Substitutions in a minibinder against a bacterial GYD domain-containing protein

The site on this bacterial GYD domain-containing protein posed a problem of mixed chemistry. Nonpolar side chains on its helices and strands lay among glutamates, lysines and small polar residues, so a binder had to cover greasy surface without leaving the neighbouring polar groups short of partners. The starting design was a 66-residue minibinder that met the site with two helices.

Target sequence: MAKFLMMGKYSSQAIKEIGAKRTKKAEELLEELGGKLESAYALMGAYDLVLIVELPGFEDAVKASIALNKMTGISFSTSPAMEVSDFDRMMEEM

Starting binder sequence: NNLTPGQRAFLTLLADSFRRMARDAEDLYDEAAESGADDAPETMRIVARDAGGFSSNESRVRARLA

Structure prediction before any mutation:
Amino acid sequence: MAKFLMMGKYSSQAIKEIGAKRTKKAEELLEELGGKLESAYALMGAYDLVLIVELPGFEDAVKASIALNKMTGISFSTSPAMEVSDFDRMMEEM
Amino acid sequence: NNLTPGQRAFLTLLADSFRRMARDAEDLYDEAAESGADDAPETMRIVARDAGGFSSNESRVRARLA
């Protein structure tokens, strides 16, 4: 399992459809891809939403971005992510 | 350039990760183009944008390695 940070921007249409049912559908979609939604936050800035997701690999993260965009109209910028503790351990081994 | 070995290794891993995601997106683009699915044009548009974003992010990270 790998972690990904997904920064989302709503379309005008997606703003009208904000709600708990959409979040549950996103959780179900991630589970169908073999992953899970770890955290979700609404943002008040350049982006509108951030998700932390776990997925089996990079291709699954790309598939998740596509499928969520089609379902919600939210465009995601997706990055691989790691726990800071894992990052610090990697820096110490260098 | 003032990168420590650890910083360089991290940025290399990050750039390589974006490159892999760009390649995966390109593969999914080709798969959609060949599929005959009704939503293939929509899939191709989304994937092309994602591939561009991944490639742009790779370039930005590799510039910090230079």

All structures and binding outcomes here were computed, and none was measured at the bench. Each variant was made from the best design so far, called the incumbent, and ranked against it.

Variant 1. The Ser17→Phe variant's predicted grip on the target was far looser than that of the starting design. Ser17, in the binder's first helix, had rested against target Phe58 and Pro80. With phenylalanine there, no reliable bound arrangement emerged. Although both neighbours were nonpolar, the space between them may have been too small for an aromatic ring. The starting design remained the incumbent.

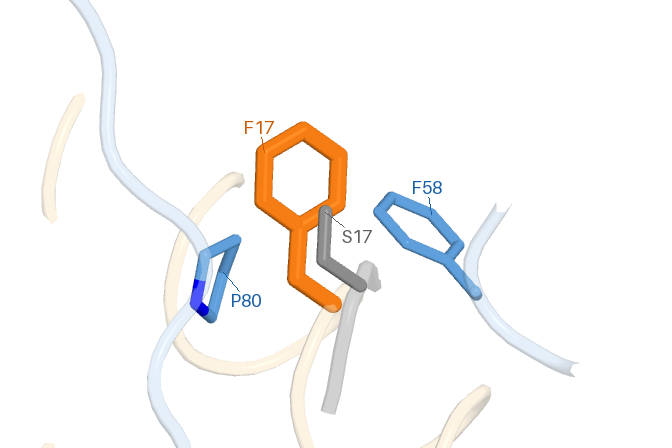
Binder Ser17→Phe beside target Phe58 and Pro80, with the old side chain gray, the new one orange and the target's residues blue. Each close-up shows one of several predicted models, with close polar atoms joined by dashes; the text follows the consensus of the predictions, so the two can differ.

Variant 2. Predicted binding to the target after Asp24→Ile: improved. In the first helix, Asp24 had hydrogen-bonded to the backbone of target Glu59, but it also held its negative charge close to that residue's own. Isoleucine gave up the bond and lay against target Phe58, Glu59 and Val62, while binder Leu28 eased away from target Val62 and Lys63. Relief of the repulsion and better nonpolar coverage probably outweighed those losses. Ile24 was carried forward.

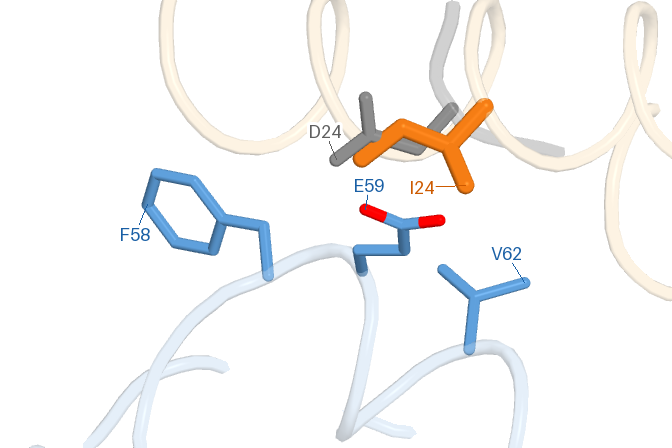
Binder Asp24→Ile with target Phe58, Glu59 and Val62.

Variant 3. Entry for the Ile46→Ser variant. Predicted verdict: a severely impaired binder. From the second helix, Ile46 had packed against target Ile66, Asn69 and Lys70, whereas the serine variant could not be placed on the target with confidence. A short hydroxyl side chain presumably could not cover the target's isoleucine and the hydrocarbon stem of its lysine as a branched nonpolar one had. The substitution was dropped.

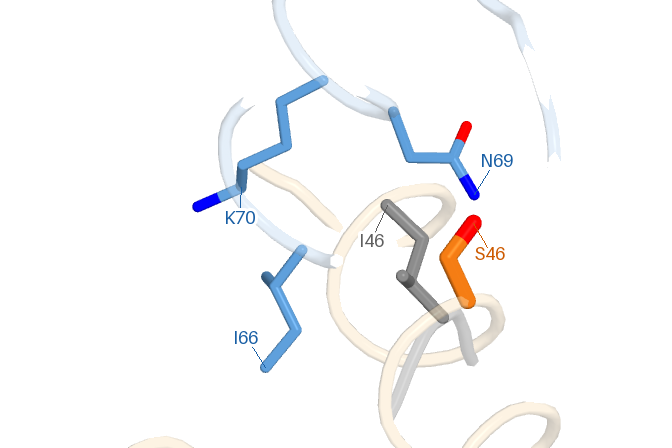
Binder Ile46→Ser, laid onto the earlier design's pose, with target Ile66, Asn69 and Lys70.

Variant 4. With Leu14→His and Ile46→Ser together, the modelled grip was far looser than the incumbent's. Leu14 in the first helix had touched target Pro80, and Ile46 had covered target Ile66, Asn69 and Lys70. The double variant gave no dependable complex. Since Ile46→Ser had already been very damaging alone, this result said little about histidine at position 14. Neither substitution was kept.

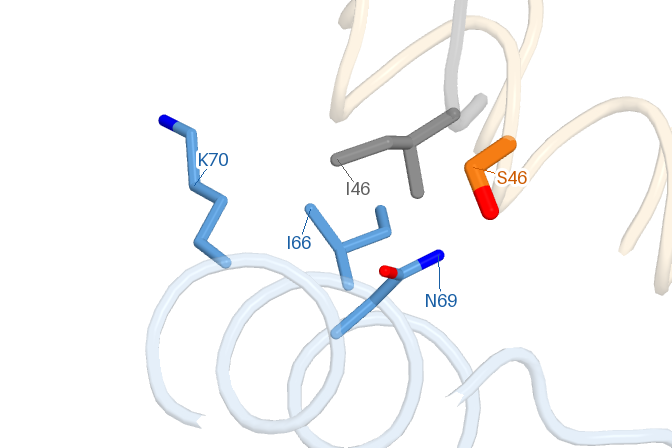
Binder Ile46→Ser in the double variant, superimposed on the earlier design's pose, with target Ile66, Asn69 and Lys70.

Variant 5. Computed binding after Leu28→Pro: sharply reduced. Leu28 had only grazed target Val62, Lys63 and Ile66, so lost contact hardly explained why the variant had no settled position on the target. The likelier cause lay in the binder's first helix, because proline lacks the amide hydrogen needed for helical hydrogen bonding and tends to kink the chain. Leucine stayed.

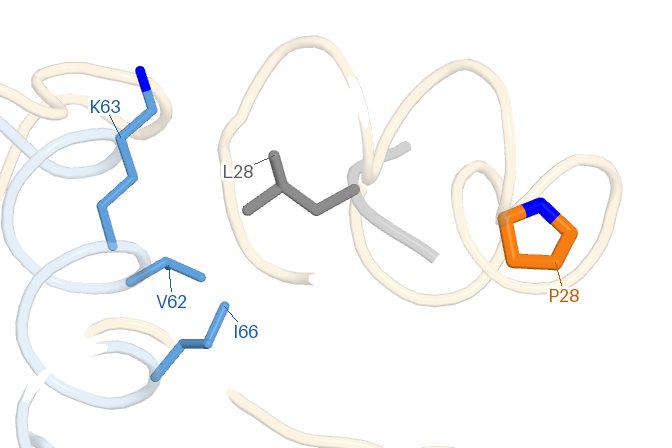
Binder Leu28→Pro, laid onto the earlier design's pose, with target Val62, Lys63 and Ile66.

Variant 6. Entry for the Phe10→Thr variant. Predicted verdict: an improved binder. Phe10, early in the first helix, had leaned on target Phe87 and Met90. Threonine kept both, reached target Met91 and hydrogen-bonded to the backbone of Met90. Elsewhere, binder Ala9 lost contact with target Met94, and binder Leu14 with target Pro80. Threonine may have suited this spot because it offered a methyl group to the nonpolar side chains and a hydroxyl to the backbone. This variant became the incumbent.

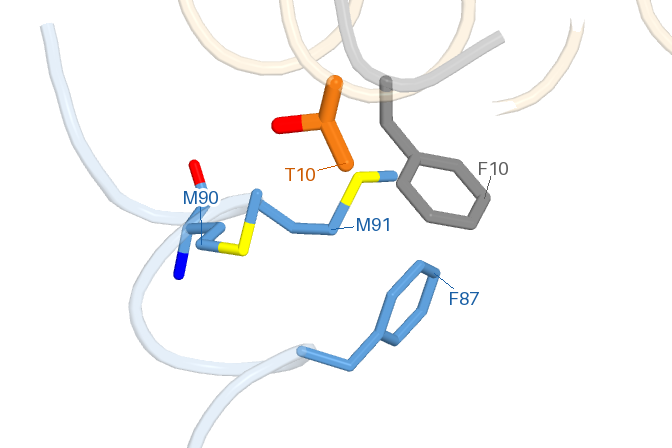
Binder Phe10→Thr with target Phe87, Met90 and Met91.

Variant 7. The Ala25→Val variant's grip was predicted to be much looser than before. Ala25, in the first helix, had made only glancing contact with target Val62, and the valine variant yielded no trustworthy pose. The contacts did not explain so large a loss. Valine is bulkier and less favourable in a helix, so it may have disturbed the binder's own packing. Alanine was retained.

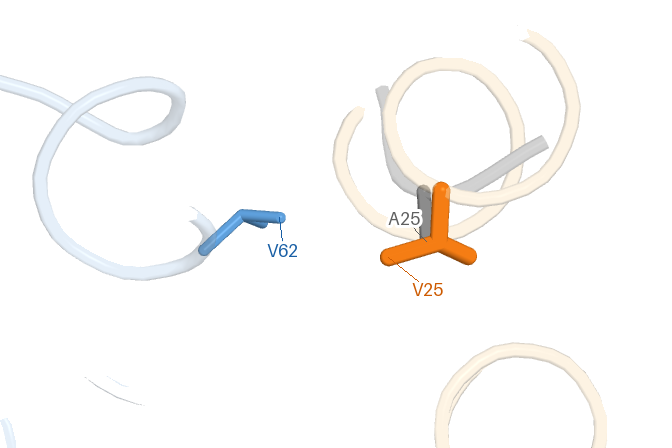
Binder Ala25→Val with target Val62.

Variant 8. Modelled binding after Thr10→Met and Asp50→Tyr: reduced. Methionine still met target Phe87, Met90 and Met91 but lacked threonine's bond to the Met90 backbone. In the second helix, Asp50 had hydrogen-bonded to target Ser65. Tyrosine instead lay against target Ser65, Asn69 and Phe76, bonding to Asn69 and the Phe76 backbone, and binder Leu14 returned to target Pro80. The added contacts may not have repaid the loss of the original hydrogen bonds, but the cost could not be assigned to either substitution. Both were set aside.

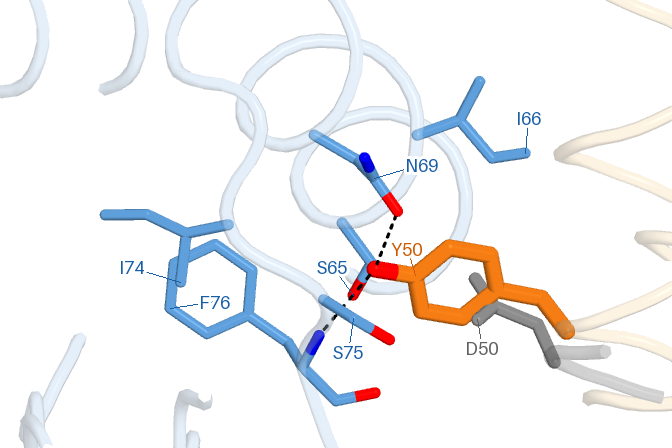
Binder Asp50→Tyr with target Ser65, Ile66, Asn69, Ile74, Ser75 and Phe76.

Variant 9. Entry for the variant combining Pro5→Ile and Ile46→His. Computed verdict: a greatly impaired binder. Pro5, at the start of the first helix, had touched target Met94, and Ile46 had sat against target Ile66 and Asn69. No convincing complex was obtained. A polar, flat imidazole could have been a poor replacement for isoleucine, in line with the serine result, though position 5 may also have contributed. The incumbent stood.

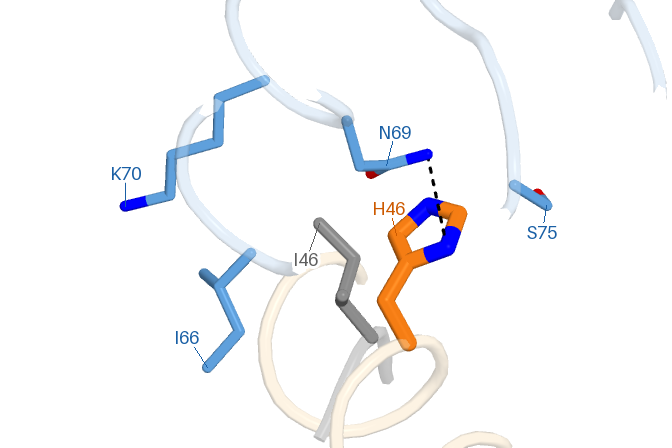
Binder Ile46→His with target Ile66, Asn69, Lys70 and Ser75.

Variant 10. The Arg20→Thr variant's expected grip was neither appreciably tighter nor looser than before. Arginine and threonine both rested on target Phe58 from the first helix. That contact apparently needed neither a long side chain nor a positive charge. The incumbent kept Arg20.

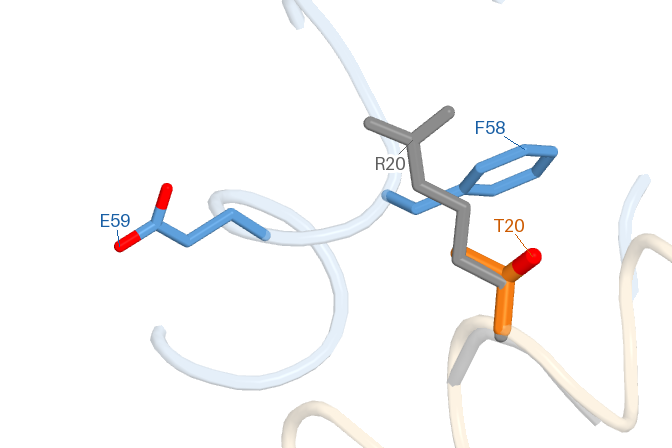
Binder Arg20→Thr with target Phe58 and Glu59.

Variant 11. Predicted binding after Ala9→Arg and Asp27→Arg: improved. Neither of these first-helix positions had been in steady contact with the target in the incumbent. Arg9 now hydrogen-bonded to the backbone of target Met94, and Arg27 formed a salt bridge with target Glu59. The long side chains plausibly reached partners that the short ones could not, and position 27 now complemented the glutamate's charge. Their separate contributions were unresolved, and both were carried forward.

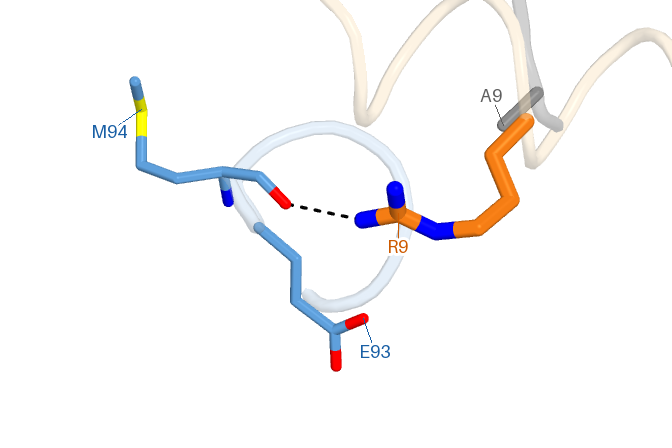
Binder Ala9→Arg with target Glu93 and Met94.

Variant 12. Entry for the Thr10→Phe variant. Modelled verdict: an impaired binder. The restored ring touched target Met82 as well as Phe87, Met90 and Met91, and binder Leu14 regained target Pro80. However, the hydrogen bond to the target's Met90 backbone disappeared, as did that between binder Arg9 and target Met94. In agreement with variant 6, a compact side chain able to bond to the backbone seemed worth more here than broader nonpolar contact. Thr10 stayed.

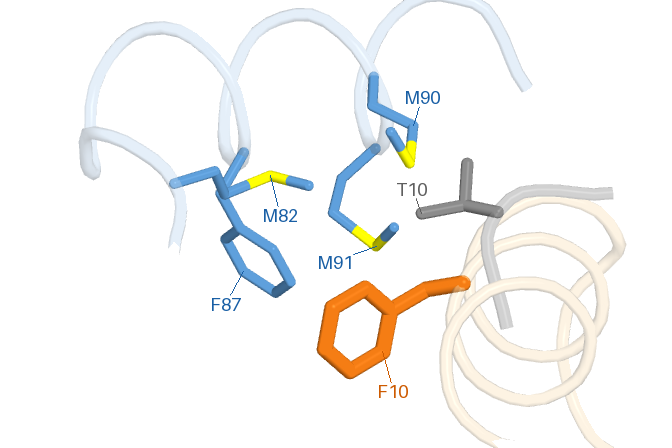
Binder Thr10→Phe with target Met82, Phe87, Met90 and Met91.

Variant 13. With Ile24→Tyr and Ile46→Asn, the predicted grip was far looser than the incumbent's. Ile24 had covered target Phe58, Glu59 and Val62, and Ile46 had met target Ile66 and Asn69. The variant's placement was too uncertain to give new contacts. Tyrosine may have crowded the first patch, and asparagine may have been too polar for the second, but neither was tested alone. Both isoleucines were retained.

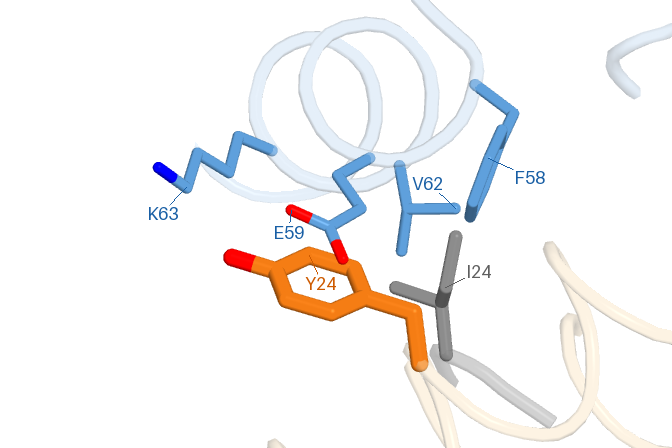
Binder Ile24→Tyr with target Phe58, Glu59, Val62 and Lys63.

Variant 14. Computed binding after Leu13→Trp: reduced. Leu13, in the first helix, had just brushed target Met90, whereas tryptophan settled against target Met82. That new contact did not account for the decline, although the large indole may have been awkward to accommodate between the chains. The substitution was not kept.

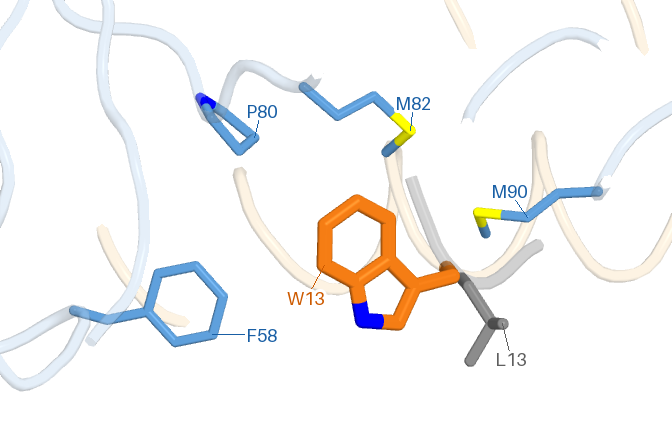
Binder Leu13→Trp with target Phe58, Pro80, Met82 and Met90.

Variant 15. Entry for the variant combining Arg20→Thr and Val47→Ala. Predicted verdict: an improved binder. Position 20 stayed on target Phe58. In the second helix, Val47 had pressed against target Ile66, which alanine only skimmed. Meanwhile, binder Leu28 gained packing against target Lys63 and Ile66, as did Asp39 in the binder's loop against target Lys70. A smaller residue at position 47 may have let these neighbours seat more closely. Arg20→Thr alone had been neutral, which pointed to Val47→Ala, though that test used an earlier incumbent. Both were carried forward.

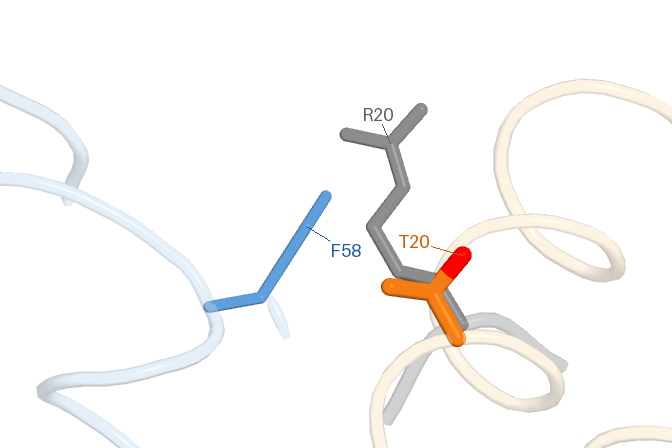
Binder Arg20→Thr with target Phe58.

Variant 16. The Arg9→Lys variant's modelled grip was about as tight as before. Lysine kept the positive charge but lost arginine's hydrogen bond to the backbone of target Met94, making only faint contact with target Glu93. That bond therefore appeared dispensable, at least while the charge remained. The incumbent kept Arg9.

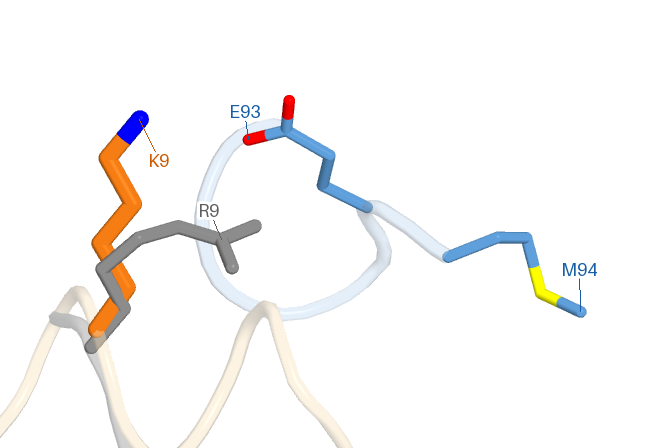
Binder Arg9→Lys with target Glu93 and Met94.

The best design overall was variant 15, whose predicted binding ranked far above that of the start and whose interface was modelled with confidence. It carried Ala9→Arg, Phe10→Thr, Arg20→Thr, Asp24→Ile, Asp27→Arg and Val47→Ala.

Final binder sequence: NNLTPGQRRTLTLLADSFRTMARIAERLYDEAAESGADDAPETMRIAARDAGGFSSNESRVRARLA

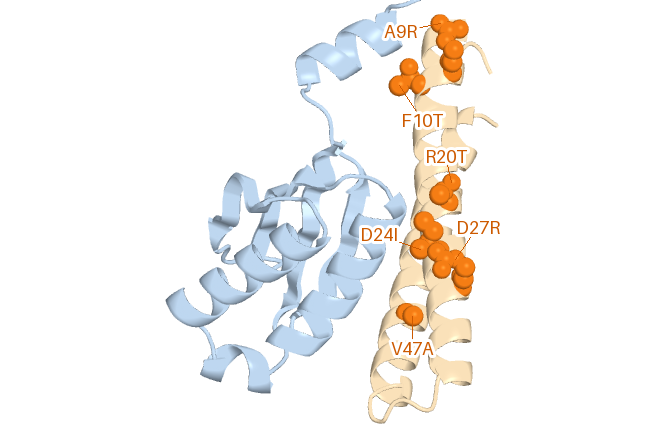
The whole final complex, with the target pale blue, the binder pale orange and the side chains that differ from the start shown as orange spheres.

Against this target, the predictions favoured branched nonpolar side chains at binder position 24, facing target Phe58, Glu59 and Val62, and at position 46, facing target Ile66, Asn69 and Lys70. At position 10 they preferred threonine to phenylalanine, pairing nonpolar contact with a hydrogen bond to the target's Met90 backbone. Small residues were favoured at positions 17 and 25, and probably at 47. Arginine at 27, opposite target Glu59, was supported only jointly with arginine at 9. Position 9 also accepted lysine, and position 20 took arginine or threonine.

The modelled interface also rested on binder Phe18, Met21 and Phe54, which together covered target Phe58, Val62 and the strand from Thr78 to Pro80. Binder Asp39 and Thr43 made polar links to target Lys70, and binder Asp50 to target Ser65. None of these was varied alone, so their preferences remained open. The predictions argued against a negative charge at position 24, large aromatic rings at 10, 13 or 17, a small polar residue at 46, and proline within the helix at 28.